Researcher: The target is 7,8-dihydroneopterin aldolase: MENRITINDIRSYAFHGCMAEEEKTGAFFRTDVEMETDFRQAAENDDISGTVNYAAVYGIVQAEMKIRSRLIENVAYRIFVSIKKTFPQIKHLRIRVAKLNPPMDGNVGSAAVEIND

The starting antibody Fv, numbered sequentially along each chain, is: VH: EVQLVESGGGLVQPGGSLRLSCAASGFTFEDEFIHWVRQAPGKGLEWVASILPLYGVKYYADSVKGRFTISADTSKNTAYLQMNSLRAEDTAVYYCARNPFEEEEDDEEDYWGQGTLVTVSS VL: DIQMTQSPSSLSASVGDRVTITCRASQSIDFPLAWYQQKPGKAPKLLIYSDDELQSGVPSRFSGSRSGTDFTLTISSLQPEDFATYYCQQRLLIEKTFGQGTKVEIK

Computed backbone of the complex, before any changes:
């Protein structure tokens, strides 16, 4: 049985980017997390210890987003590594980090990076 | 005034257990990491464990993983380090410390307690 | 695991000298780095955070810099009160690794 926990649309205000004004004027970011893990016993017994605590996953995402990176690939990688190390029971992890309304020439709604294993 | 006070150190035999406490005051003990850092006599600093109490996020150094457990009681504004299966190399002064997560540079402050001595000896 | 290799392990210098201490990270992951000063019998004191940001109340003779995986603490003009051991610390969320320390002795 394949079981998934998802945490969608985590919103953060952060200062990731290569441009000097990005150190002073932040941007909004969206992070989505998808985790494959076996939580059958936790679901049957109403026991949080048998699943991935998604409040903790949220806390990890927000803590990593507070650490400025020049590349959104880097913050996405740090989030990925931190979640995998904190919850080694995760079989497969997908992380998507999007910078909303990025400061670039053109009219772009978002720029995103996705990491899967 | 931000203050961190460690307690619970002492003399213990190898294989024994000890529980350290870090009582905090002057800040919200929820949305910030609390750390344990140790220093063996005449040696350098070694990070031991960290907890983010609000979200229950915990990290351990490889040297203590499986033997030490970090925890927090936000109602008492206190963090704990449960140390089991103690070894002579765990002998050190144990500090608790606070790191803010804020990226605003003016608010980036570390606070350290005075430390509590743990001696693991026959 | 990110290891922080700090050098030199000790040095002796005269008042007024420029002192440079380096740390090298084992990986090129972007993370904030801190520098601490520790005097005998005292808890460490934060000097520099976020690679090069001076902590409040720290004299301007202290500075930090980064070049790739190499990090440098510089004391532009050593003072008698700067006798201490200095540590770098990488502040990645999942681990907070210290360098081995550099003892600075005043001649």
């Amino acid at each position: 049985m394949e079981n998934r926990i998802t945490i969608n649309d985590i919103r953060s205000y952060a200062f990731h980017g290569c441009m000097a004004e990005e150190e002073k004027t932040g941007a909004f970011f969206r992070t989505d997390v998808e985790m494959e893990t076996d939580f059958r016993q936790a679901a049957e017994n109403d026991d949080i210890s048998g699943t991935v605590n998604y409040a903790a996953v949220y806390g990890i995402v927000q803590a990593e987003m507070k650490i400025r990176s020049r590349l959104i690939e880097n913050v996405a990688y740090r989030i990925f590594v931190s979640i995998k190390k904190t919850f080694p029971q995760i079989k497969h992890l997908r992380i998507r980090v999007a910078k909303l309304n990025p400061p670039m020439d053109g009219n772009v709604g978002s720029a995103a990076v996705e990491i899967n294993d | 005034e931000v203050q961190l006070v460690e307690s619970g150190g002492g003399l213990v035999q190898p294989g024994g257990s000890l529980r350290l406490s870090c009582a905090a005051s002057g800040f919200t003990f929820e949305d910030e990491f609390i750390h344990w850092v140790r220093q063996a006599p005449g040696k350098g600093l070694e990070w031991v464990a960290s907890i983010l109490p609000l979200y229950g996020v915990k990290y351990y150094a490889d040297s203590v993983k499986g033997r030490f457990t970090i925890s927090a009681d936000t109602s008492k504004n206190t963090a704990y380090l449960q140390m089991n299966s103690l070894r002579a190399e765990d002998t050190a002064v144990y500090y608790c410390a606070r790191n803010p997560f804020e990226e605003e540079e003016d608010d980036e402050e570390d606070y350290w307690g005075q430390g509590t001595l743990v001696t693991v000896s026959s | 695991d990110i290891q922080m290799t700090q050098s030199p392990s000790s040095l002796s210098a005269s008042v007024g000298d420029r002192v440079t201490i380096t740390c090298r990270a084992s990986q090129s992951i972007d993370f904030p780095l801190a520098w601490y000063q520790q005097k005998p019998g005292k808890a460490p004191k934060l000097l520099i955070y976020s690679d090069d940001e001076l902590q409040s109340g720290v004299p301007s003779r202290f500075s930090g810099s980064r070049s790739g995986t190499d990090f440098t603490l510089t004391i532009s003009s050593l003072q008698p009160e700067d006798f201490a051991t200095y540590y770098c610390q990488q502040r990645l969320l999942i681990e907070k690794t210290f360098g081995q320390g550099t003892k600075v002795e005043i001649k």

Modeller: All structures and binding changes here are computed predictions, not measurements.

Researcher: Heavy Tyr55, in CDR-H2, lies against target Ala55, Tyr58 and Gly59. Should heavy Y55E be considered a downgrade from the parent sequence?

Modeller: Yes, a predicted downgrade, so Tyr55 stays. The mutant cannot be placed reliably on the target. Presumably a charged glutamate is a poor substitute for a broad ring covering this uncharged stretch of helix.

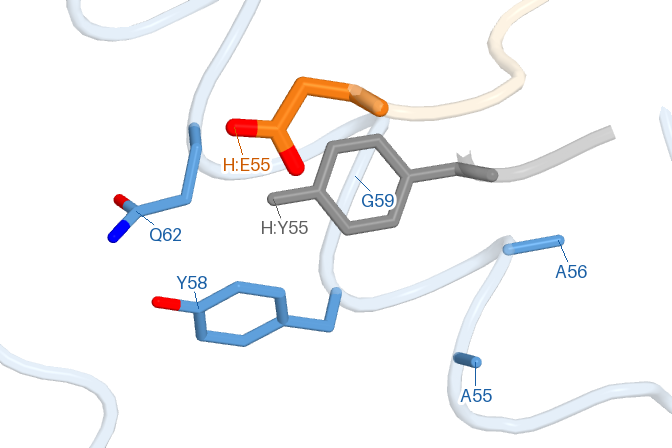
Heavy Y55E near target Ala55, Tyr58 and Gly59, with the old side chain gray, the new one orange and target residues blue. Here and below, any dashes link polar atoms that lie close in one sampled model; the text follows the consensus of the predictions, so the two can differ.

Researcher: Light Ile94, in CDR-L3, rests on target Ser82 and Lys85. Would you keep light I94Q or drop it?

Modeller: Either way; predicted binding hardly shifts, and the parent sequence stands. Glutamine hydrogen-bonds to Ser82 and still touches Lys85. Elsewhere, heavy Phe101 reaches target Ile67, and light Asp30 gains a backbone hydrogen bond to target Asn74. The cost of taking polar groups out of water may offset these gains.

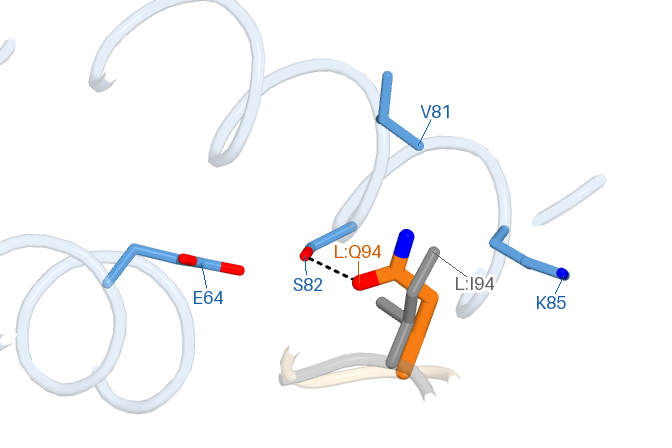
Light I94Q near target Ser82 and Lys85.

Researcher: Heavy Phe101, in CDR-H3, leans on target Lys66. Does the heavy F101V mutant outperform the parent sequence?

Modeller: No, they are predicted to perform alike, so Phe101 stays. Valine also reaches Lys66, which suggests that a smaller nonpolar side chain is enough for this contact.

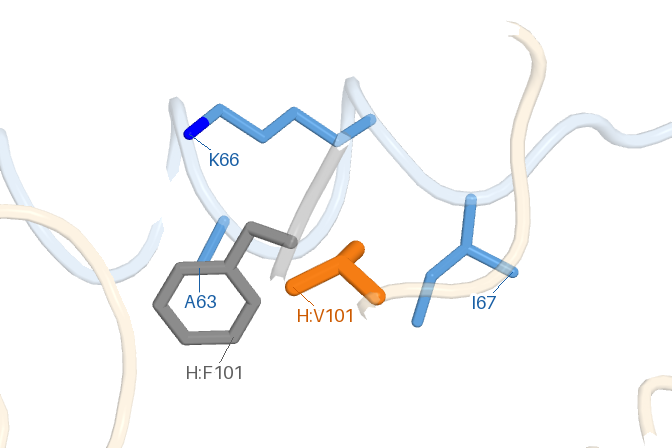
Heavy F101V beside target Ala63, Lys66 and Ile67.

Researcher: Back at light Ile94, against target Ser82 and Lys85, what is the expected outcome of light I94T?

Modeller: Probably improved binding, and this mutant becomes the parent sequence. Threonine keeps both contacts. Heavy Asp31 gains a backbone hydrogen bond to target Lys66, heavy Leu52 meets target Gly59, and light Leu93 reaches target Ser82. Meanwhile heavy Glu103 leaves target Lys66, and light Ile29 leaves target Tyr77. Since glutamine is also polar and brings no gain, threonine's smaller size may be what lets the loops settle better.

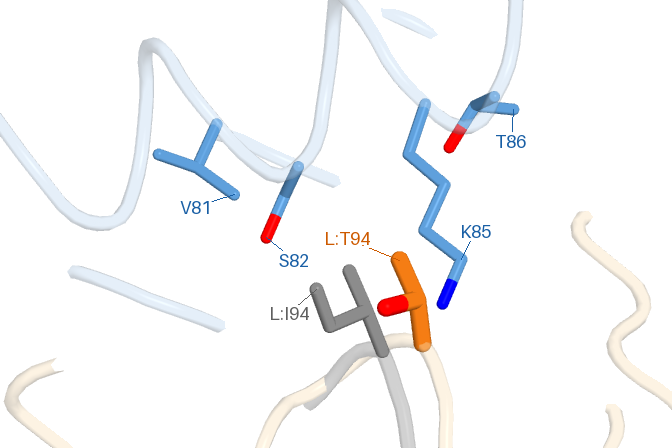
Light I94T beside target Val81, Ser82, Lys85 and Thr86.

Researcher: Heavy Glu105, in CDR-H3, has no stable contact, and light Asp30, in CDR-L1, only grazes target Asn74 and Arg78. Tell me whether heavy E105P with light D30F affects binding.

Modeller: It seems to: predicted binding improves, and both edits join the parent sequence. The proline sits against target Phe15 and Lys24. Light Phe30 makes a backbone hydrogen bond to Asn74 and covers target Tyr77, Arg78 and Val81. A ring plausibly suits that aromatic and aliphatic surface, but the edits arrive together, so neither can take the credit alone.

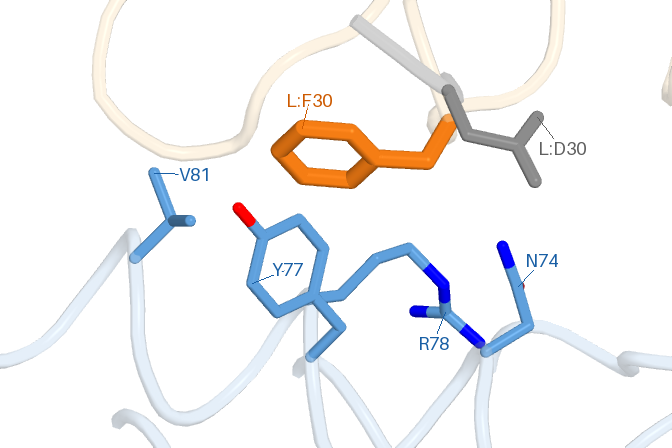
Light D30F near target Asn74, Tyr77, Arg78 and Val81.

Researcher: Heavy Tyr59, in CDR-H2, touches and hydrogen-bonds to target Thr86. Light Leu93, in CDR-L3, nestles among target Ile60, Ala63, Glu64 and Ser82. Is heavy Y59Q with light L93Y a downgrade?

Modeller: Yes, a large predicted downgrade, and both are dropped. No dependable binding arrangement emerges, so the new contacts are unknown. Tyrosine may be too bulky for the leucine's niche, and glutamine may not replace the ring at Thr86, but this mutant cannot separate those effects.

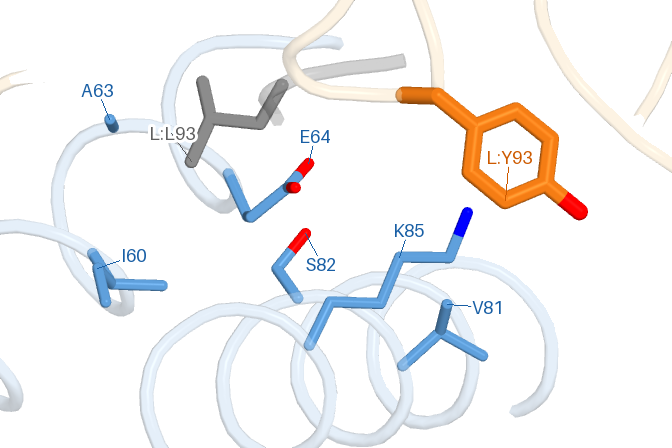
Light L93Y, laid onto the parent sequence's pose, near target Ile60, Ala63, Glu64 and Ser82.

Researcher: Light L93Q alone changes that same leucine between target Ile60, Ala63, Glu64 and Ser82. Would you keep it?

Modeller: Drop it; predicted binding suffers. Glutamine hydrogen-bonds to the Ala63 backbone and touches target Glu64 and Ile67, but leaves Ile60 and Ser82. Despite some gains elsewhere, heavy Tyr59 also loses its hold on target Thr86. A polar amide probably cannot make up for leucine's nonpolar fit between the helices.

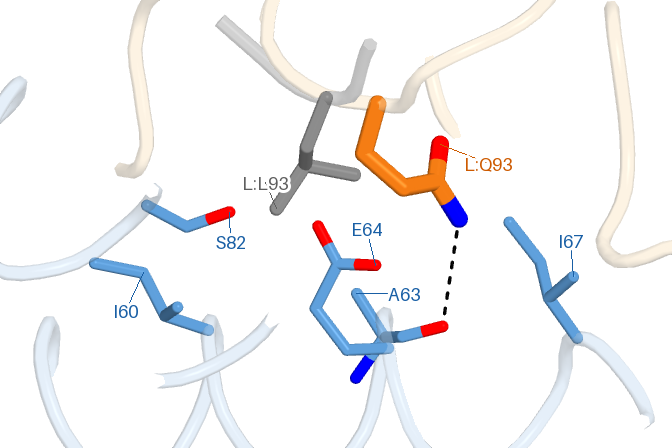
Light L93Q among target Ile60, Ala63, Glu64, Ile67 and Ser82.

Researcher: Heavy Leu52, in CDR-H2, lies over target Gly59. Does heavy L52Q outperform the parent sequence?

Modeller: No, it is predicted to underperform, so Leu52 stays. Glutamine still touches Gly59 and hydrogen-bonds to its backbone, while heavy Asp31 gains a salt bridge with target Lys66. These contacts do not explain the loss, though burying an amide may cost more than its bond returns.

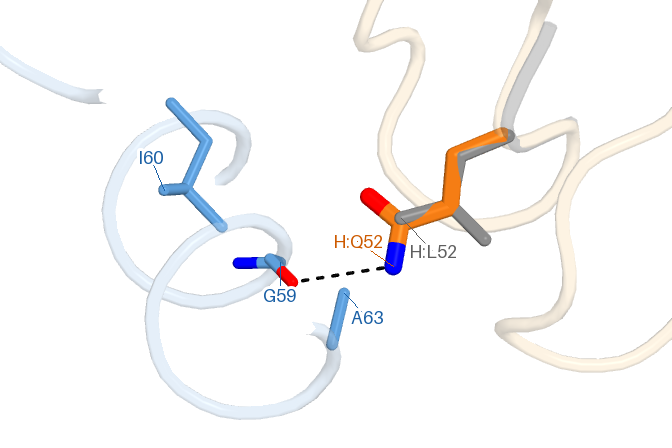
Heavy L52Q beside target Gly59, Ile60 and Ala63.

Researcher: Heavy Tyr59 bonds to target Thr86, while light Phe30 bonds to target Asn74 and covers Tyr77, Arg78 and Val81. What do you expect from heavy Y59I with light F30V?

Modeller: Probably greatly diminished binding, so neither is kept. Isoleucine finds no lasting contact, and valine retains only the backbone hydrogen bond to Asn74. Nearby CDR-H2 contacts also shift. Both replacements are nonpolar but short, so lost reach at either or both positions is a likely cause.

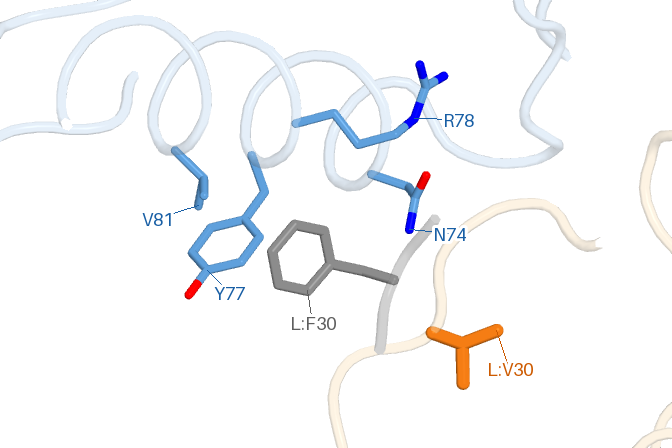
Light F30V near target Asn74, Tyr77, Arg78 and Val81.

Researcher: Tell me whether heavy Y59E alone, replacing the tyrosine at target Thr86, affects binding.

Modeller: It seems to: predicted binding weakens sharply, and Tyr59 stays. Glutamate merely brushes target Lys85 and Thr86, forming no salt bridge with the lysine. Among other shifts, heavy Pro105 leaves target Phe15, light Phe30 leaves target Arg78, and light Pro32 leaves target Ile67. The tyrosine's ring and hydroxyl may therefore steady the wider interface.

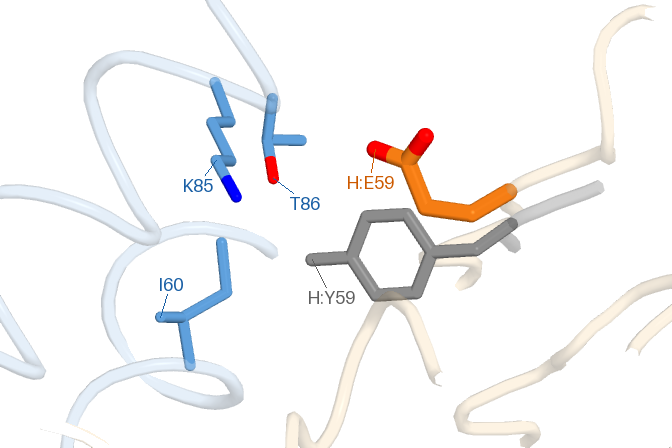
Heavy Y59E beside target Ile60, Lys85 and Thr86.

Researcher: Heavy Asp31, in CDR-H1, has a backbone hydrogen bond to target Lys66, and light Phe31, in CDR-L1, just skims target Arg78. Should heavy D31G with light F31L count as a downgrade?

Modeller: Yes, a predicted downgrade, and the parent sequence stands. Glycine preserves the backbone bond, while leucine has no consistent contact. Such small contact changes explain little. Extra loop flexibility, the loss of a negative charge near Lys66, or the missing ring could each contribute.

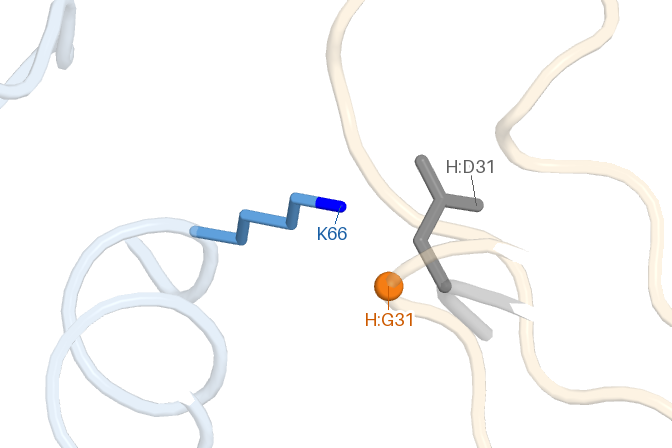
Heavy D31G beside target Lys66.

Researcher: In the current parent sequence, heavy Phe101 rests on target Ile67. Would you keep heavy F101L or drop it?

Modeller: Either way; modelled binding is about the same, so Phe101 remains. Leucine leans on target Lys66 instead. Together with the valine result, this suggests a tolerant position where different nonpolar shapes find comparable contacts.

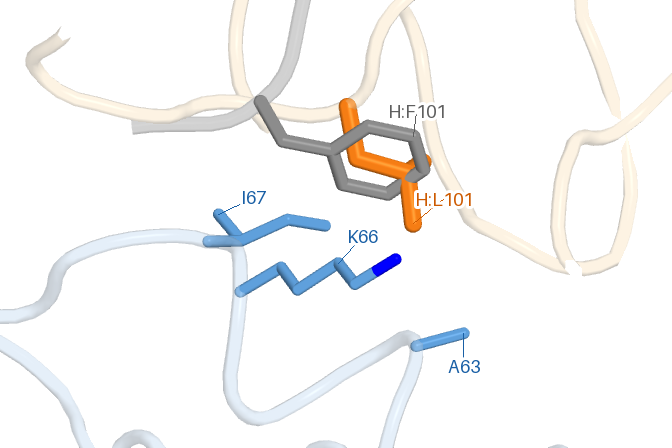
Heavy F101L near target Ala63, Lys66 and Ile67.

Researcher: Heavy Pro105 touches target Phe15 and Lys24, and light Glu53, in CDR-L2, sits near the similarly charged target Glu23. Does heavy P105I with light E53G outperform the parent sequence?

Modeller: No, they perform alike in the predictions, and neither edit is carried forward. Isoleucine keeps only the Phe15 contact, glycine removes the charge pairing, and heavy Asp31 gains a salt bridge with target Lys66. Relieved repulsion might balance lost packing, or both edits might matter little.

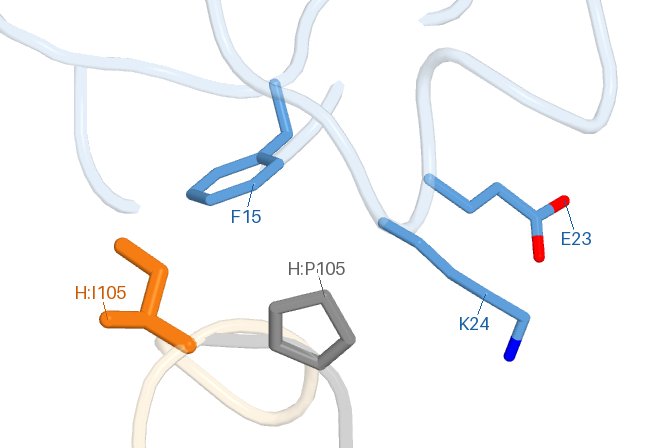
Heavy P105I beside target Phe15, Glu23 and Lys24.

Researcher: With light Leu93 among target Ile60, Ala63, Glu64 and Ser82, what is the expected outcome of light L93M?

Modeller: Probably unchanged binding, so leucine stays. Methionine reaches the same residues, although heavy Phe101 leaves target Ile67 and light Thr94 leaves target Ser82. Being flexible, nonpolar and close to leucine in size, it seems to fill the niche in a way glutamine does not.

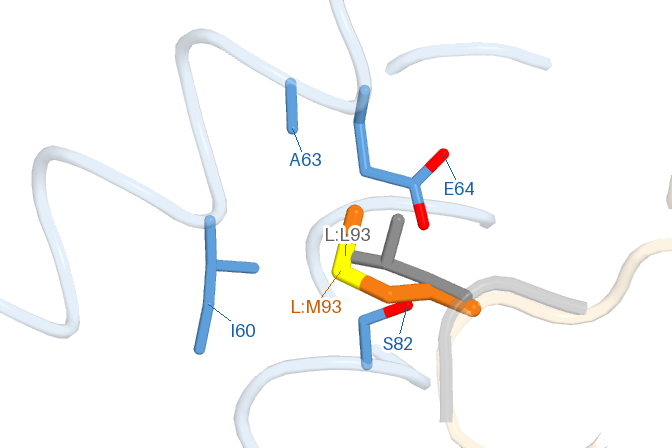
Light L93M among target Ile60, Ala63, Glu64 and Ser82.

Researcher: Heavy Asp106, in CDR-H3, has no persistent contact with the target. Tell me whether heavy D106N affects binding.

Modeller: It doesn't appear to in the predictions, and the edit is left out. Asparagine also stays clear of the target, so this charge probably matters little. Heavy Phe101 and Pro105 lose their respective contacts with target Ile67 and Phe15, while light Glu53 moves away from target Glu23.

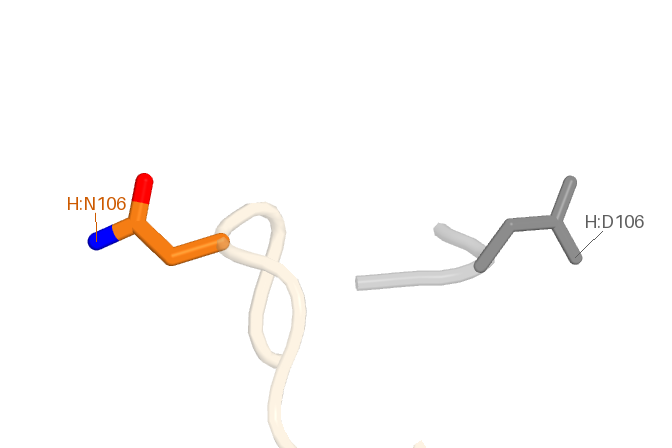
Heavy D106N, with the old binder laid onto the new pose and no target residue close enough to draw.

Researcher: Light Phe30 bonds to target Asn74 and covers Tyr77, Arg78 and Val81, while light Leu93 contacts target Ile60, Ala63, Glu64 and Ser82. Is light F30L with light L93F a downgrade?

Modeller: Yes, a severe predicted downgrade, and both are dropped. Light Leu30 keeps only the backbone bond, and light Phe93 scarcely reaches Glu64 and Ser82. New salt bridges elsewhere do not compensate. The exchange leaves the overall composition identical, so shape probably matters more than hydrophobicity alone, though each edit's share is unknown.

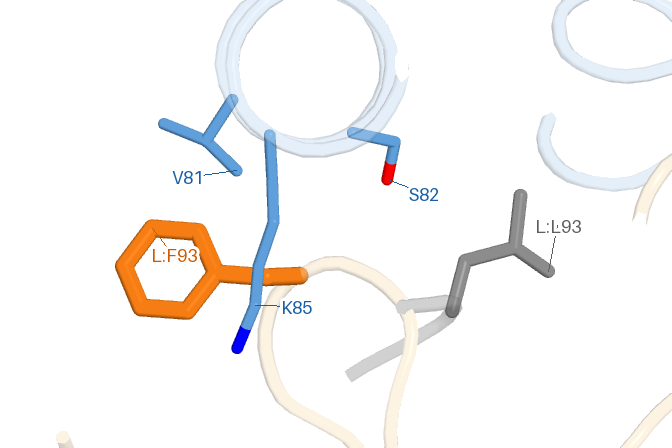
Light L93F, with the old binder laid onto the new pose, near target Val81, Ser82 and Lys85.

Researcher: Light Phe31 makes only glancing contact with target Arg78. Would you keep light F31Y or drop it?

Modeller: Keep it; predicted binding improves, and it joins the parent sequence. Tyrosine hydrogen-bonds to target Glu64 and Ser82 and lies against target Glu64, Ile67 and Arg78. The only addition is a hydroxyl, which probably anchors a loosely placed ring by finding polar partners on both helices.

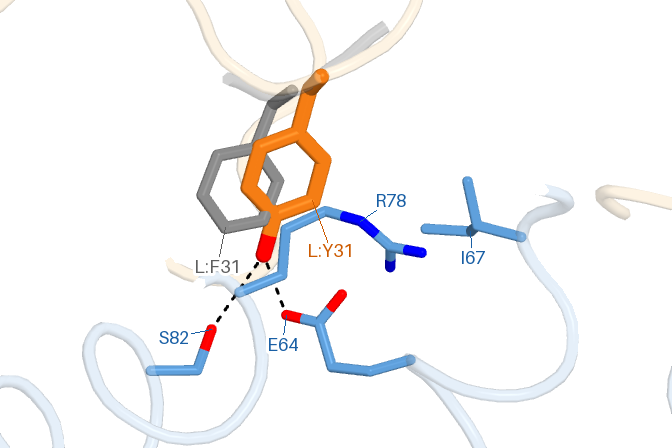
Light F31Y among target Glu64, Ile67, Arg78 and Ser82.

Researcher: Which design is best overall?

Modeller: The one carrying heavy E105P and light D30F, F31Y and I94T. It is predicted to bind far better than the start, with a confidently modelled interface. Its sequence is: VH: EVQLVESGGGLVQPGGSLRLSCAASGFTFEDEFIHWVRQAPGKGLEWVASILPLYGVKYYADSVKGRFTISADTSKNTAYLQMNSLRAEDTAVYYCARNPFEEEPDDEEDYWGQGTLVTVSS VL: DIQMTQSPSSLSASVGDRVTITCRASQSIFYPLAWYQQKPGKAPKLLIYSDDELQSGVPSRFSGSRSGTDFTLTISSLQPEDFATYYCQQRLLTEKTFGQGTKVEIK

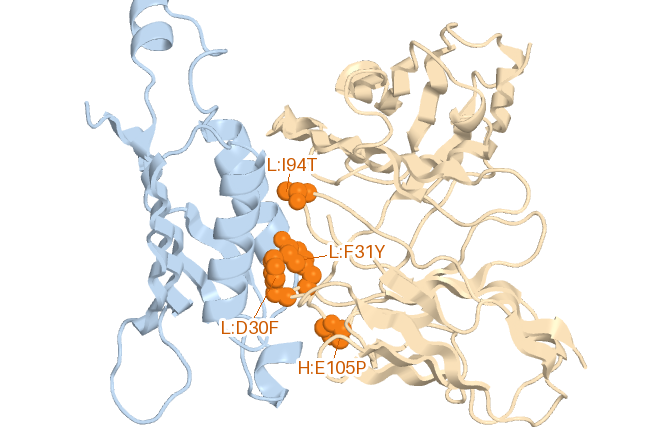
The whole final complex, with the target pale blue, the binder pale orange and side chains that differ from the start as orange spheres.

Researcher: What does this target want from a binder?

Modeller: The predictions favor aromatic rings and well-fitted nonpolar side chains along its helices. On the heavy chain, that means Tyr55 over target Ala55, Tyr58 and Gly59, Leu52 at target Gly59, and Tyr59 bonded to target Thr86. On the light chain, they favor Phe30 across target Tyr77, Arg78 and Val81, although its edits always come paired with another, and Tyr31 bridging target Glu64 and Ser82. Light position 93 suits leucine or methionine, and light position 94 does best with the compact threonine.

CDR-H3 looks more forgiving. Heavy position 101 accepts phenylalanine, valine or leucine, and in the final model heavy Glu104, rather than Pro105, touches target Phe15.

The predictions argue against glutamate in place of heavy Tyr55 or Tyr59, and against glutamine in place of heavy Leu52 or light Leu93. Paired edits also caution against shrinking light Phe30 or putting a ring at light position 93. An extra hydrogen bond or salt bridge does not by itself improve predicted binding; the hydroxyl that helps at light position 31 comes with a ring that also packs well.